# Editing a minibinder against a Microvirga acetyltransferase

The starting design was a 70-residue minibinder, modelled against a GNAT family acetyltransferase from Microvirga.

Target sequence: MMIEIGVLEPHETNTAVALWRKVNLTRPWNDPYADIELALKTPLSTVLVGRLNGGVVATAMIGSDGHRAWVYYLGIDPSIQGQGLGRKMMEACEAWASERDVRKIQLMVRNDNLSVREFYKSLGYDLSEVVVLSRWLDDNSKELERRALADRR

Starting design: EEIVKFKHPFLDPKKEELAKEYAESKNPSKEAKELAEKLAKRYIKRLSPDDSFEIEYKNGAVILIFRKKR

Modelled complex:
Amino acid sequence: MMIEIGVLEPHETNTAVALWRKVNLTRPWNDPYADIELALKTPLSTVLVGRLNGGVVATAMIGSDGHRAWVYYLGIDPSIQGQGLGRKMMEACEAWASERDVRKIQLMVRNDNLSVREFYKSLGYDLSEVVVLSRWLDDNSKELERRALADRR
Amino acid sequence: EEIVKFKHPFLDPKKEELAKEYAESKNPSKEAKELAEKLAKRYIKRLSPDDSFEIEYKNGAVILIFRKKR
Repeated sequence: MMIEIGVLEPHETNTAVALWRKVNLTRPWNDPYADIELALKTPLSTVLVGRLNGGVVATAMIGSDGHRAWVYYLGIDPSIQGQGLGRKMMEACEAWASERDVRKIQLMVRNDNLSVREFYKSLGYDLSEVVVLSRWLDDNSKELERRALADRR
Repeated sequence: EEIVKFKHPFLDPKKEELAKEYAESKNPSKEAKELAEKLAKRYIKRLSPDDSFEIEYKNGAVILIFRKKR
């Protein structure tokens, strides 16, 4: 079995987005294609993929805000789960951040996603005793989120 | 045998040159050896005695290759 981890190539974008939909990482208020484009062209961010025999089976978006590194869109194809690929993707993110002299890597997990919280705990990640406060800077995204949350009731 | 390859995302070209030296030289410098060790530790914190790593320079990229026996 050969796993290769490196930067997403443009021709792999559709496969990455399909993976995100498959594992419920997409949201109505985020355009995944726009998110990939921005991450790849922004100097302090990128999208990493894990490839099994040349086919994309994992992703992680890694970036730095000049202070901390942040991971978004960590996705592992269910057909290959249980083989440590999530750990390998996070090792690659940590190496990316370390090369840029970032001393702390962070991510956000929904409170009710206990399995993902346990995954990161198993990698040595600590729960931070903070809350995240946010504000939409555009009315359309605010409305899309409001509608999506109301429909889930 | 599991083979895991990481294309390292160098920022500092001097580090990239040292990694290339390690990959290609028969007798790499002390600095190249020290860089290679640091890079390996950043990707795989623990290797068993039966595991190995090497650095390859191919197609303009430095690739760390870890071979893990199961």

The binder's first strand lay alongside the target's first strand, with binder Ile3, Lys5 and Lys7 making backbone hydrogen bonds to target Met1, Ile3 and Ile5. Binder Glu2 formed a salt bridge with Lys88 on a neighbouring target helix, and Val4 and Phe6 faced that helix too. The binder's following loop reached target Trp96, Glu99 and Arg100, while Tyr43, on its second helix, rested on target Ala92 and Ala95.

All structures and binding changes here came from a model's predictions, and none was measured. Edits always refer to binder positions.

## Round 1: V4I, K5R, F6Y

All the edits fell in the binder's first strand, where Val4 touched target Lys88, Lys5 lay against target Met2 and Glu4, and Phe6 met target Ile5 and Ala92. Binding was predicted to stay about the same, so the starting design remained the working design. The similar side chains preserved those contacts, and Arg5 added a salt bridge to target Glu4 without evident net benefit.

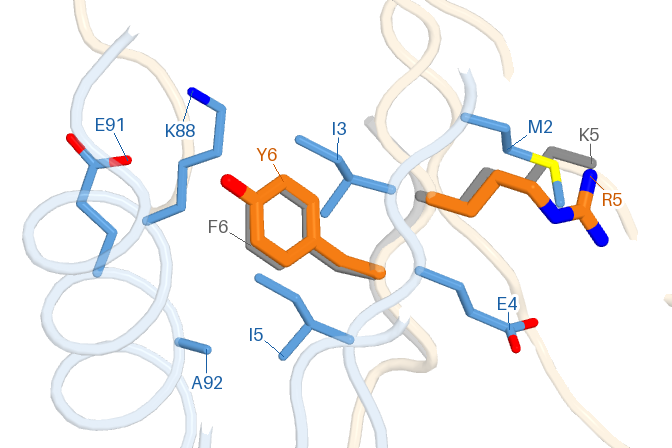
K5R and F6Y near target Met2, Glu4, Ile5 and Ala92, with old side chains in gray, new ones in orange and target residues in blue. Here and below, any dashes link polar atoms that lie close in one sampled model; the text follows the consensus of the predictions, so the two can differ.

## Round 2: K5V, K7R, K15G

Binder Lys5 and Lys7 both paired with the target's strand, while Lys15, in the first helix, only grazed target Glu99. The variant was expected to be a much weaker binder and was dropped. The model could not place it reliably. Valine may have been too short to cover target Met2 and Glu4, or glycine may have loosened the helix.

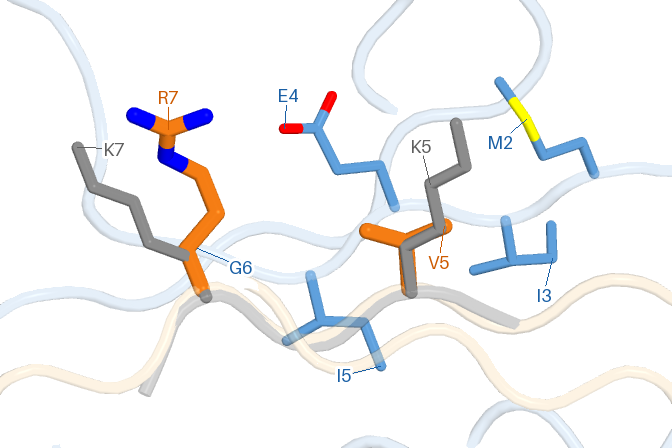
K5V and K7R beside the target strand from Met2 to Gly6.

## Round 3: K7Y, R46H

Binder Lys7 met target Ile5 through its backbone, and the loop residue Arg46 had no lasting target contact. Together the edits were predicted to strengthen binding, and both entered the working design.

Tyr7 kept the backbone pairing, lay over target Glu4 and Gly6, and hydrogen bonded to that glutamate. Binder Val4 also reached target Ile3, and Phe6 reached target Lys88. A flat ring plausibly suited the space over a glycine, although His46, which made no steady contact, could have contributed indirectly.

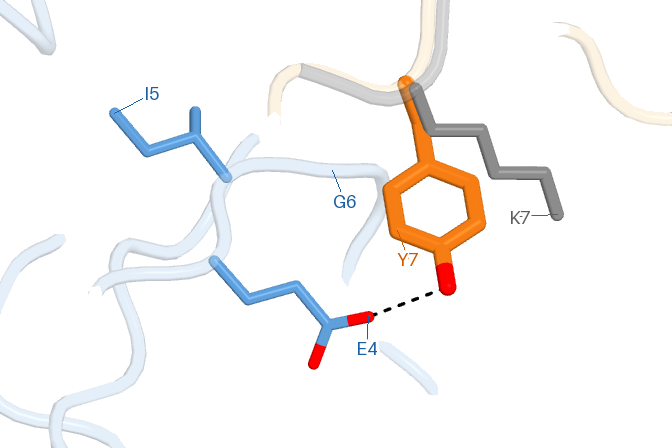
K7Y alongside target Glu4, Ile5 and Gly6.

## Round 4: P9Y

Pro9, in the loop after the binder's first strand, rested on target Trp96 and made a backbone hydrogen bond to target Arg100. With tyrosine there, the design was expected to be a stronger binder, and the edit was kept.

Tyr9 retained those interactions, extended to target Gly6 and Val7, and hydrogen bonded to the latter's backbone. Bridging the target's helix and strand probably outweighed the contacts that binder Leu11 and Asp12 lost with target Glu99.

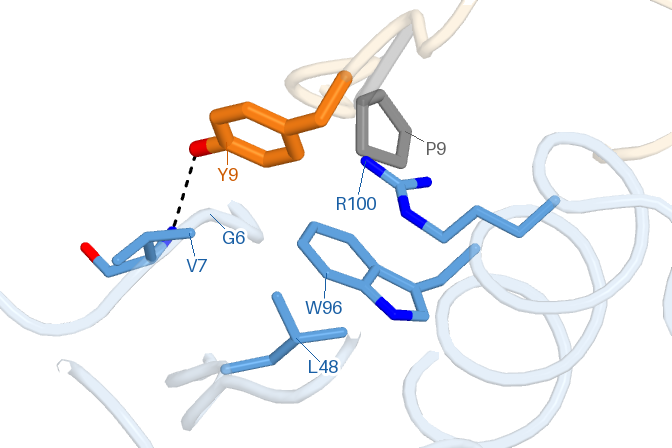
P9Y among target Gly6, Val7, Leu48, Trp96 and Arg100.

## Round 5: F6Y, Y9F

This pair added a hydroxyl to binder Phe6, which touched target Ile5, Lys88 and Ala92, and removed one from binder Tyr9, which bonded to target Val7. The predicted effect was to weaken binding sharply, and neither edit was retained.

Tyr6 lost target Lys88, while Phe9 left its site and merely brushed target Glu99 and Arg100. Since F6Y had been tolerated in round 1, the missing hydroxyl at position 9 was the likelier cause, though it was not isolated.

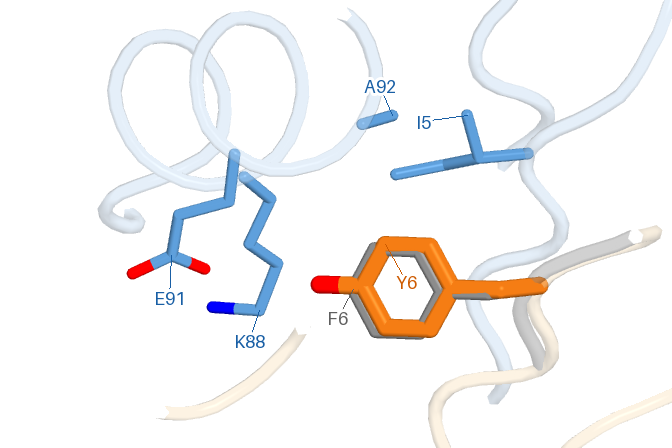
F6Y near target Ile5, Lys88, Glu91 and Ala92.

## Round 6: Y7K

Binder Tyr7, lying over target Glu4 and Gly6, reverted to lysine. Predicted binding hardly moved, and the working design kept its tyrosine. Lys7 held only the backbone pairing with target Ile5, while binder Asp12 regained target Glu99 and binder Tyr43 regained target Ala92. The ring thus seemed dispensable here, a caution against crediting it with all of round 3's gain.

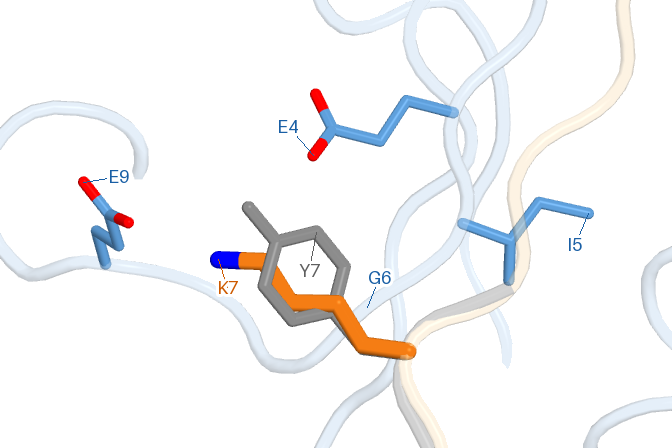
Y7K near target Glu4, Ile5, Gly6 and Glu9.

## Round 7: E1D

The binder's terminal Glu1, in only faint contact with target Met1, was shortened to aspartate. The variant was expected to bind about as well as the working design and was not adopted. Asp1 was equally peripheral and carried the same charge, which probably explained the indifference.

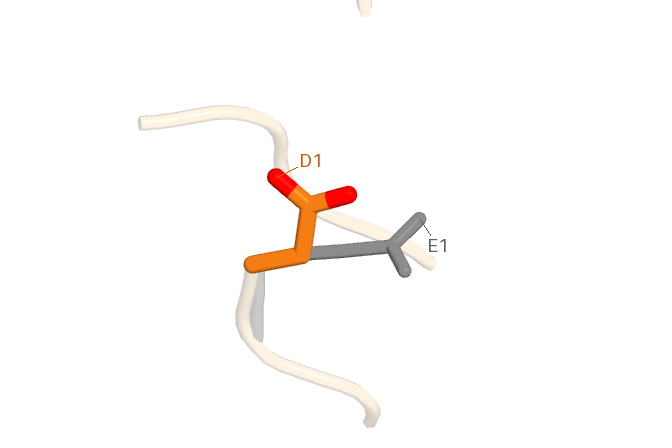
E1D, with no target residue close enough to be drawn.

## Round 8: V4A

Binder Val4 nestled against target Ile3 and Lys88. Trimming it to alanine was predicted to weaken binding greatly, so valine stayed. No dependable bound arrangement emerged. Valine and the isoleucine of round 1 both offer branched hydrophobic bulk and favor strands, and alanine probably gave up both packing and strand stability.

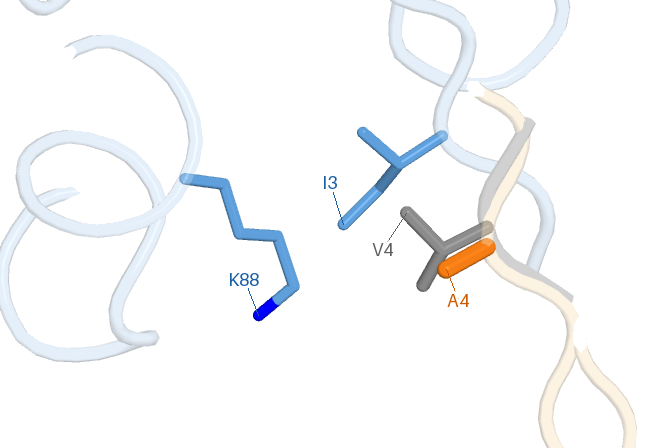
V4A laid onto the working design's pose, beside target Ile3 and Lys88.

## Round 9: I3Q, F6K, F10L

Binder Ile3 touched target Met2, Phe6 sat among target Ile5, Lys88 and Ala92, and the loop residue Phe10 leaned on target Glu99. A far weaker binder was expected from this combination, which was set aside. Its position on the target was uncertain. Putting a positive charge into a largely hydrophobic site beside target Lys88 was a plausible cause, but the other edits also reduced nonpolar surface.

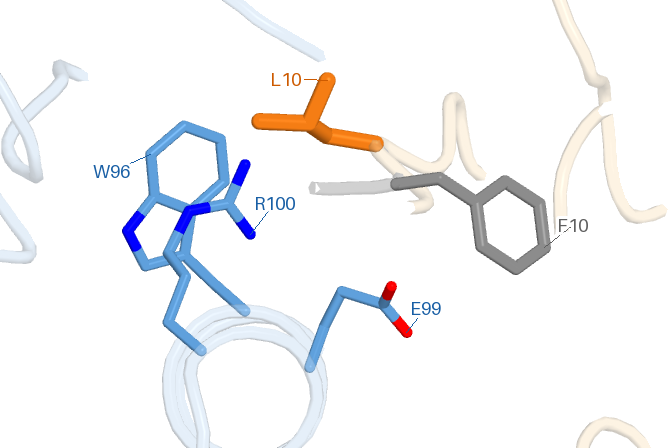
F10L superimposed on the working design's pose, near target Trp96, Glu99 and Arg100.

## Round 10: K5V, Y43N

Binder Lys5 stretched across target Met2 and Glu4, and binder Tyr43 touched target Ala95. Shortening both was predicted to weaken binding severely, and the working design stood. Again the model found no convincing complex. K5V had also featured in round 2, suggesting a need for a long side chain there, although losing the ring at position 43 could have mattered too.

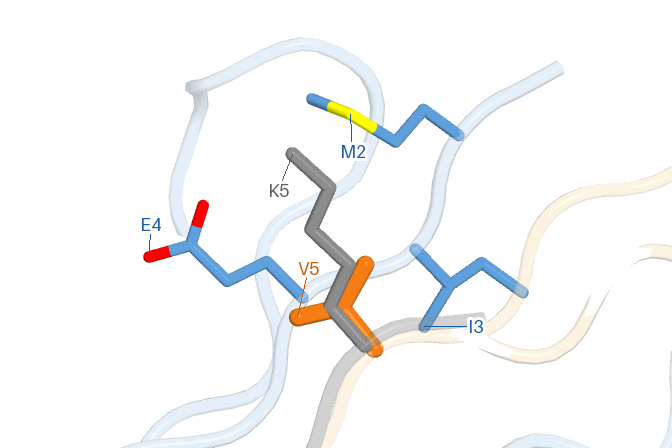
K5V placed on the working design's pose, opposite target Met2, Ile3 and Glu4.

## Round 11: L11A, S48G, A61K

Binder Leu11 touched target Arg100 and made a backbone hydrogen bond to target Glu99. Ser48, in a binder loop, and Ala61, in its third strand, had no regular target contacts. This variant was expected to be a stronger binder and became the working design.

Ala11 kept the hydrogen bond and settled against target Glu99, and binder Tyr43 recovered target Ala92. Gly48 remained clear of the interface, while Lys61 just skimmed target Glu9. A closer loop fit or charge attraction may have helped, but no edit could be credited separately.

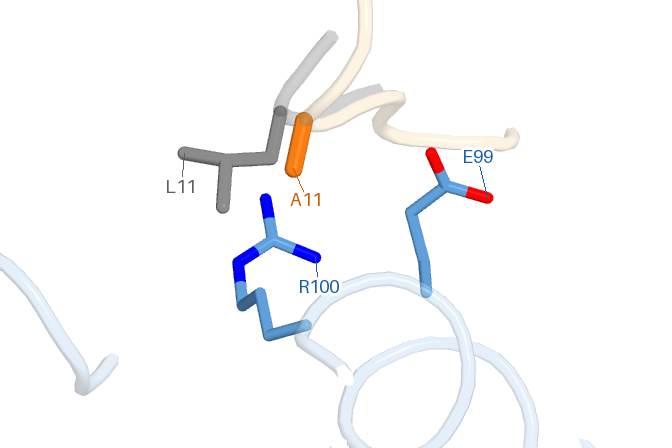
L11A next to target Glu99 and Arg100.

## Round 12: F6L, A11K

The edits replaced binder Phe6, between target Ile5, Lys88 and Ala92, and binder Ala11, against target Glu99. They were predicted to weaken binding substantially and were discarded. With no trustworthy placement, the cause remained open: leucine may have underfilled the ring's site, or lysine may have been repelled by target Arg100.

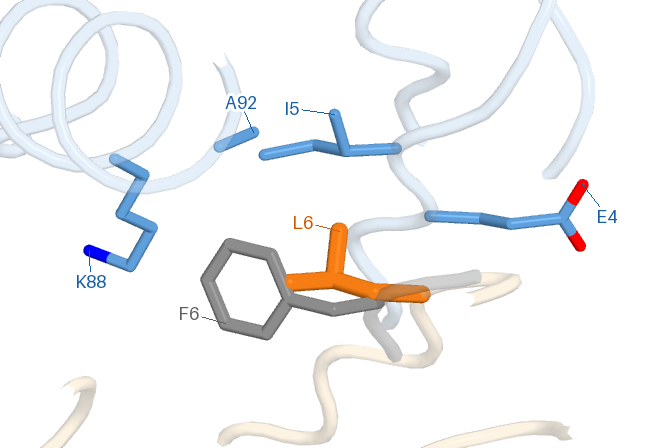
F6L overlaid on the working design's pose, near target Glu4, Ile5, Lys88 and Ala92.

## Round 13: I3F, F6M

Binder Ile3, against target Met2, gained a ring, while Phe6, against target Ile5, Lys88 and Ala92, lost its own. The result was expected to be a much weaker binder and was not carried forward.

Phe3 preserved the old contacts, but Met6 missed target Lys88. Binder Ala11 lost target Glu99 and Tyr43 lost target Ala92, although binder His46 found target Glu91 and His8 packed against target Glu99. The pattern suggested a shifted fit along the target helix.

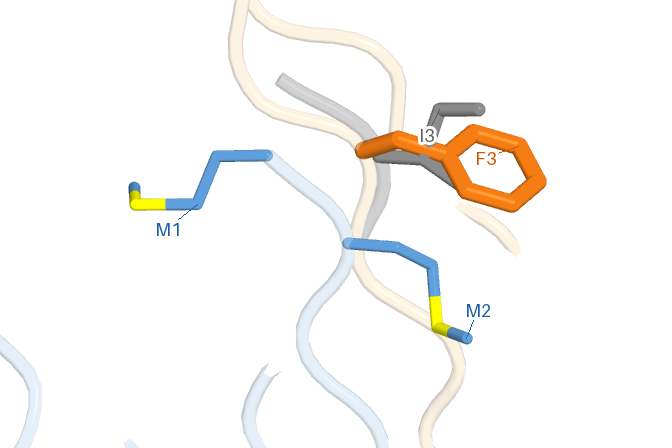
I3F beside target Met1 and Met2.

## Round 14: F6I, Y7A, F10W

Binder Phe6 bridged the target's strand and helix, Tyr7 covered target Glu4 and Gly6, and Phe10 touched target Glu99. Changing them together was predicted to weaken binding markedly, and none of the edits was kept.

Ile6 reached only target Ile5, and Ala7 retained just its backbone pairing. Trp10 still touched target Glu99, but binder His8 lost its hydrogen bond there. Given round 6, losing the helix contacts at position 6 looked more damaging than losing the ring of Tyr7.

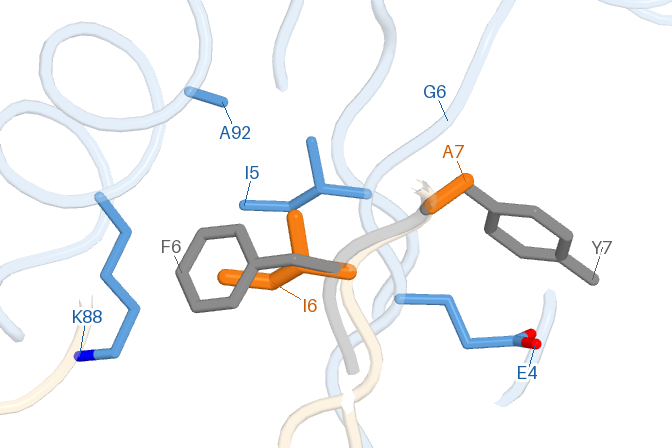
Y7A and F6I near target Glu4, Ile5, Gly6, Lys88 and Ala92.

## Round 15: I3Y, F6W

Larger aromatics replaced binder Ile3, on target Met2, and binder Phe6, on target Ile5, Lys88 and Ala92. The model predicted a far weaker binder, leaving the working design unchanged. Both new residues kept the earlier contacts, and Trp6 even added a hydrogen bond to the backbone of target Lys88. The contacts did not explain the loss.

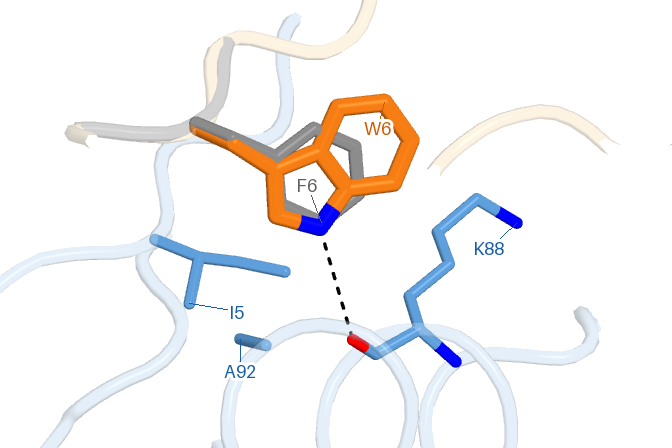
F6W among target Ile5, Lys88 and Ala92.

## Round 16: Y9P

Binder Tyr9, spanning target Gly6, Val7 and Trp96, returned to proline. This edit alone was predicted to weaken binding greatly, so tyrosine stayed. Pro9 held target Trp96 and Arg100 but could not reach the target's strand, and a renewed hydrogen bond from binder Tyr7 to target Glu4 did not compensate. This supported the bridging role inferred in round 4.

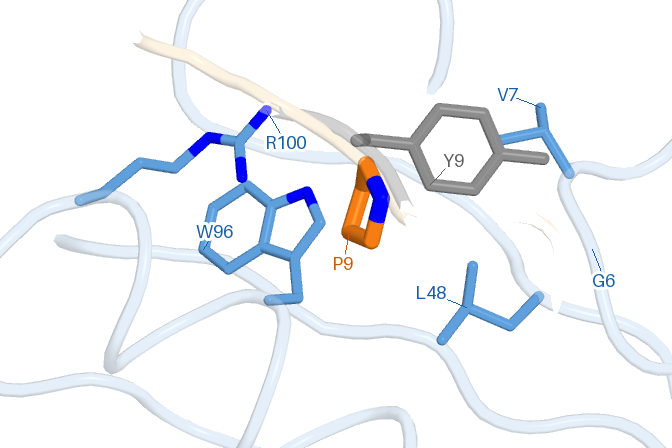
Y9P near target Gly6, Val7, Leu48, Trp96 and Arg100.

## Round 17: V4I, Y9P, D50Y

Binder Val4 touched target Ile3 and Lys88, Tyr9 linked the target's strand and helix, and the loop residue Asp50 made no steady contact. The variant was expected to be a weaker binder and was not adopted, although the loss was smaller than with Y9P alone.

Ile4 kept only target Lys88, and Tyr50 stayed off the interface. Pro9 again missed the target's strand, probably the main cost. New contacts from Pro9 to target Ala95 and from binder His46 to target Glu91 may have softened it.

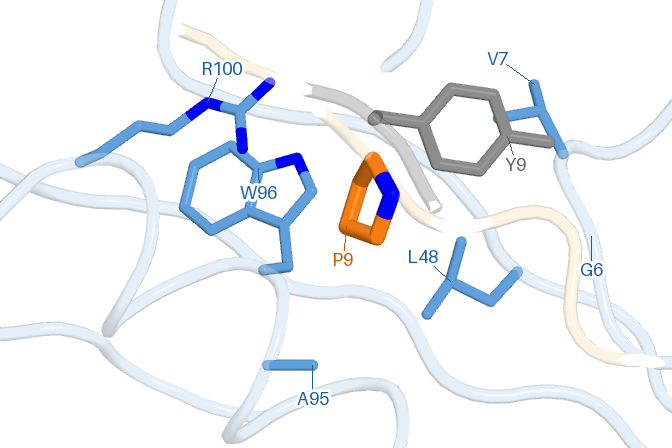
Y9P in this variant, near target Gly6, Val7, Ala95, Trp96 and Arg100.

## The final design

The best design overall came from round 11 and carried K7Y, P9Y, L11A, R46H, S48G and A61K. It was expected to be a far stronger binder than the start, and its interface was modelled with confidence.

Final sequence: EEIVKFYHYFADPKKEELAKEYAESKNPSKEAKELAEKLAKRYIKHLGPDDSFEIEYKNGKVILIFRKKR

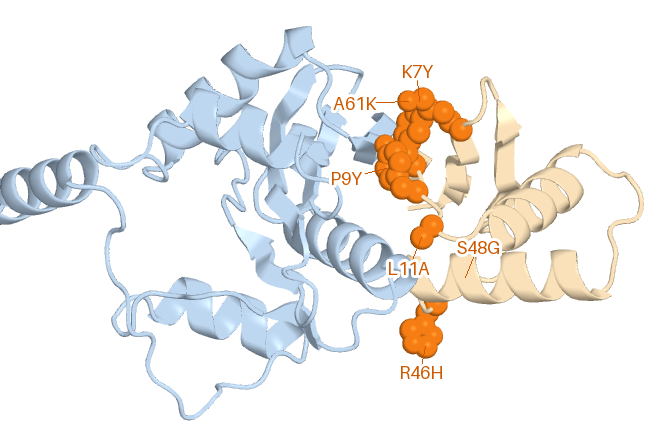
The whole final complex, with the target in pale blue, the binder in pale orange and side chains that differ from the start as orange spheres.

## What this target wants from a binder

The predictions favored a binder that paired with the target's first strand through the backbone at positions 3, 5 and 7 while packing against the adjacent helix. The clearest side-chain preferences were tyrosine at binder position 9, reaching from target Trp96 to the backbone of Val7, and branched hydrophobic bulk at position 4, against target Lys88. Proline at 9 and alanine at 4 were each costly alone.

Less certainly, because the edits came in groups, they favored phenylalanine at binder position 6, between target Ile5 and Ala92, and a long lysine or arginine at 5, over target Met2 and Glu4. Tyrosine at 6 was tolerated once, but every other replacement there accompanied a large predicted loss, as did valine at 5 and every change to binder Ile3.

Binder positions 1 and 7 were more forgiving. The favored design also held target Glu99 with His8, Phe10 and a small Ala11, and covered target Ala92 and Ala95 with Tyr43. Above all, the predictions argued against shrinking the side chains that joined the target's strand to its helix.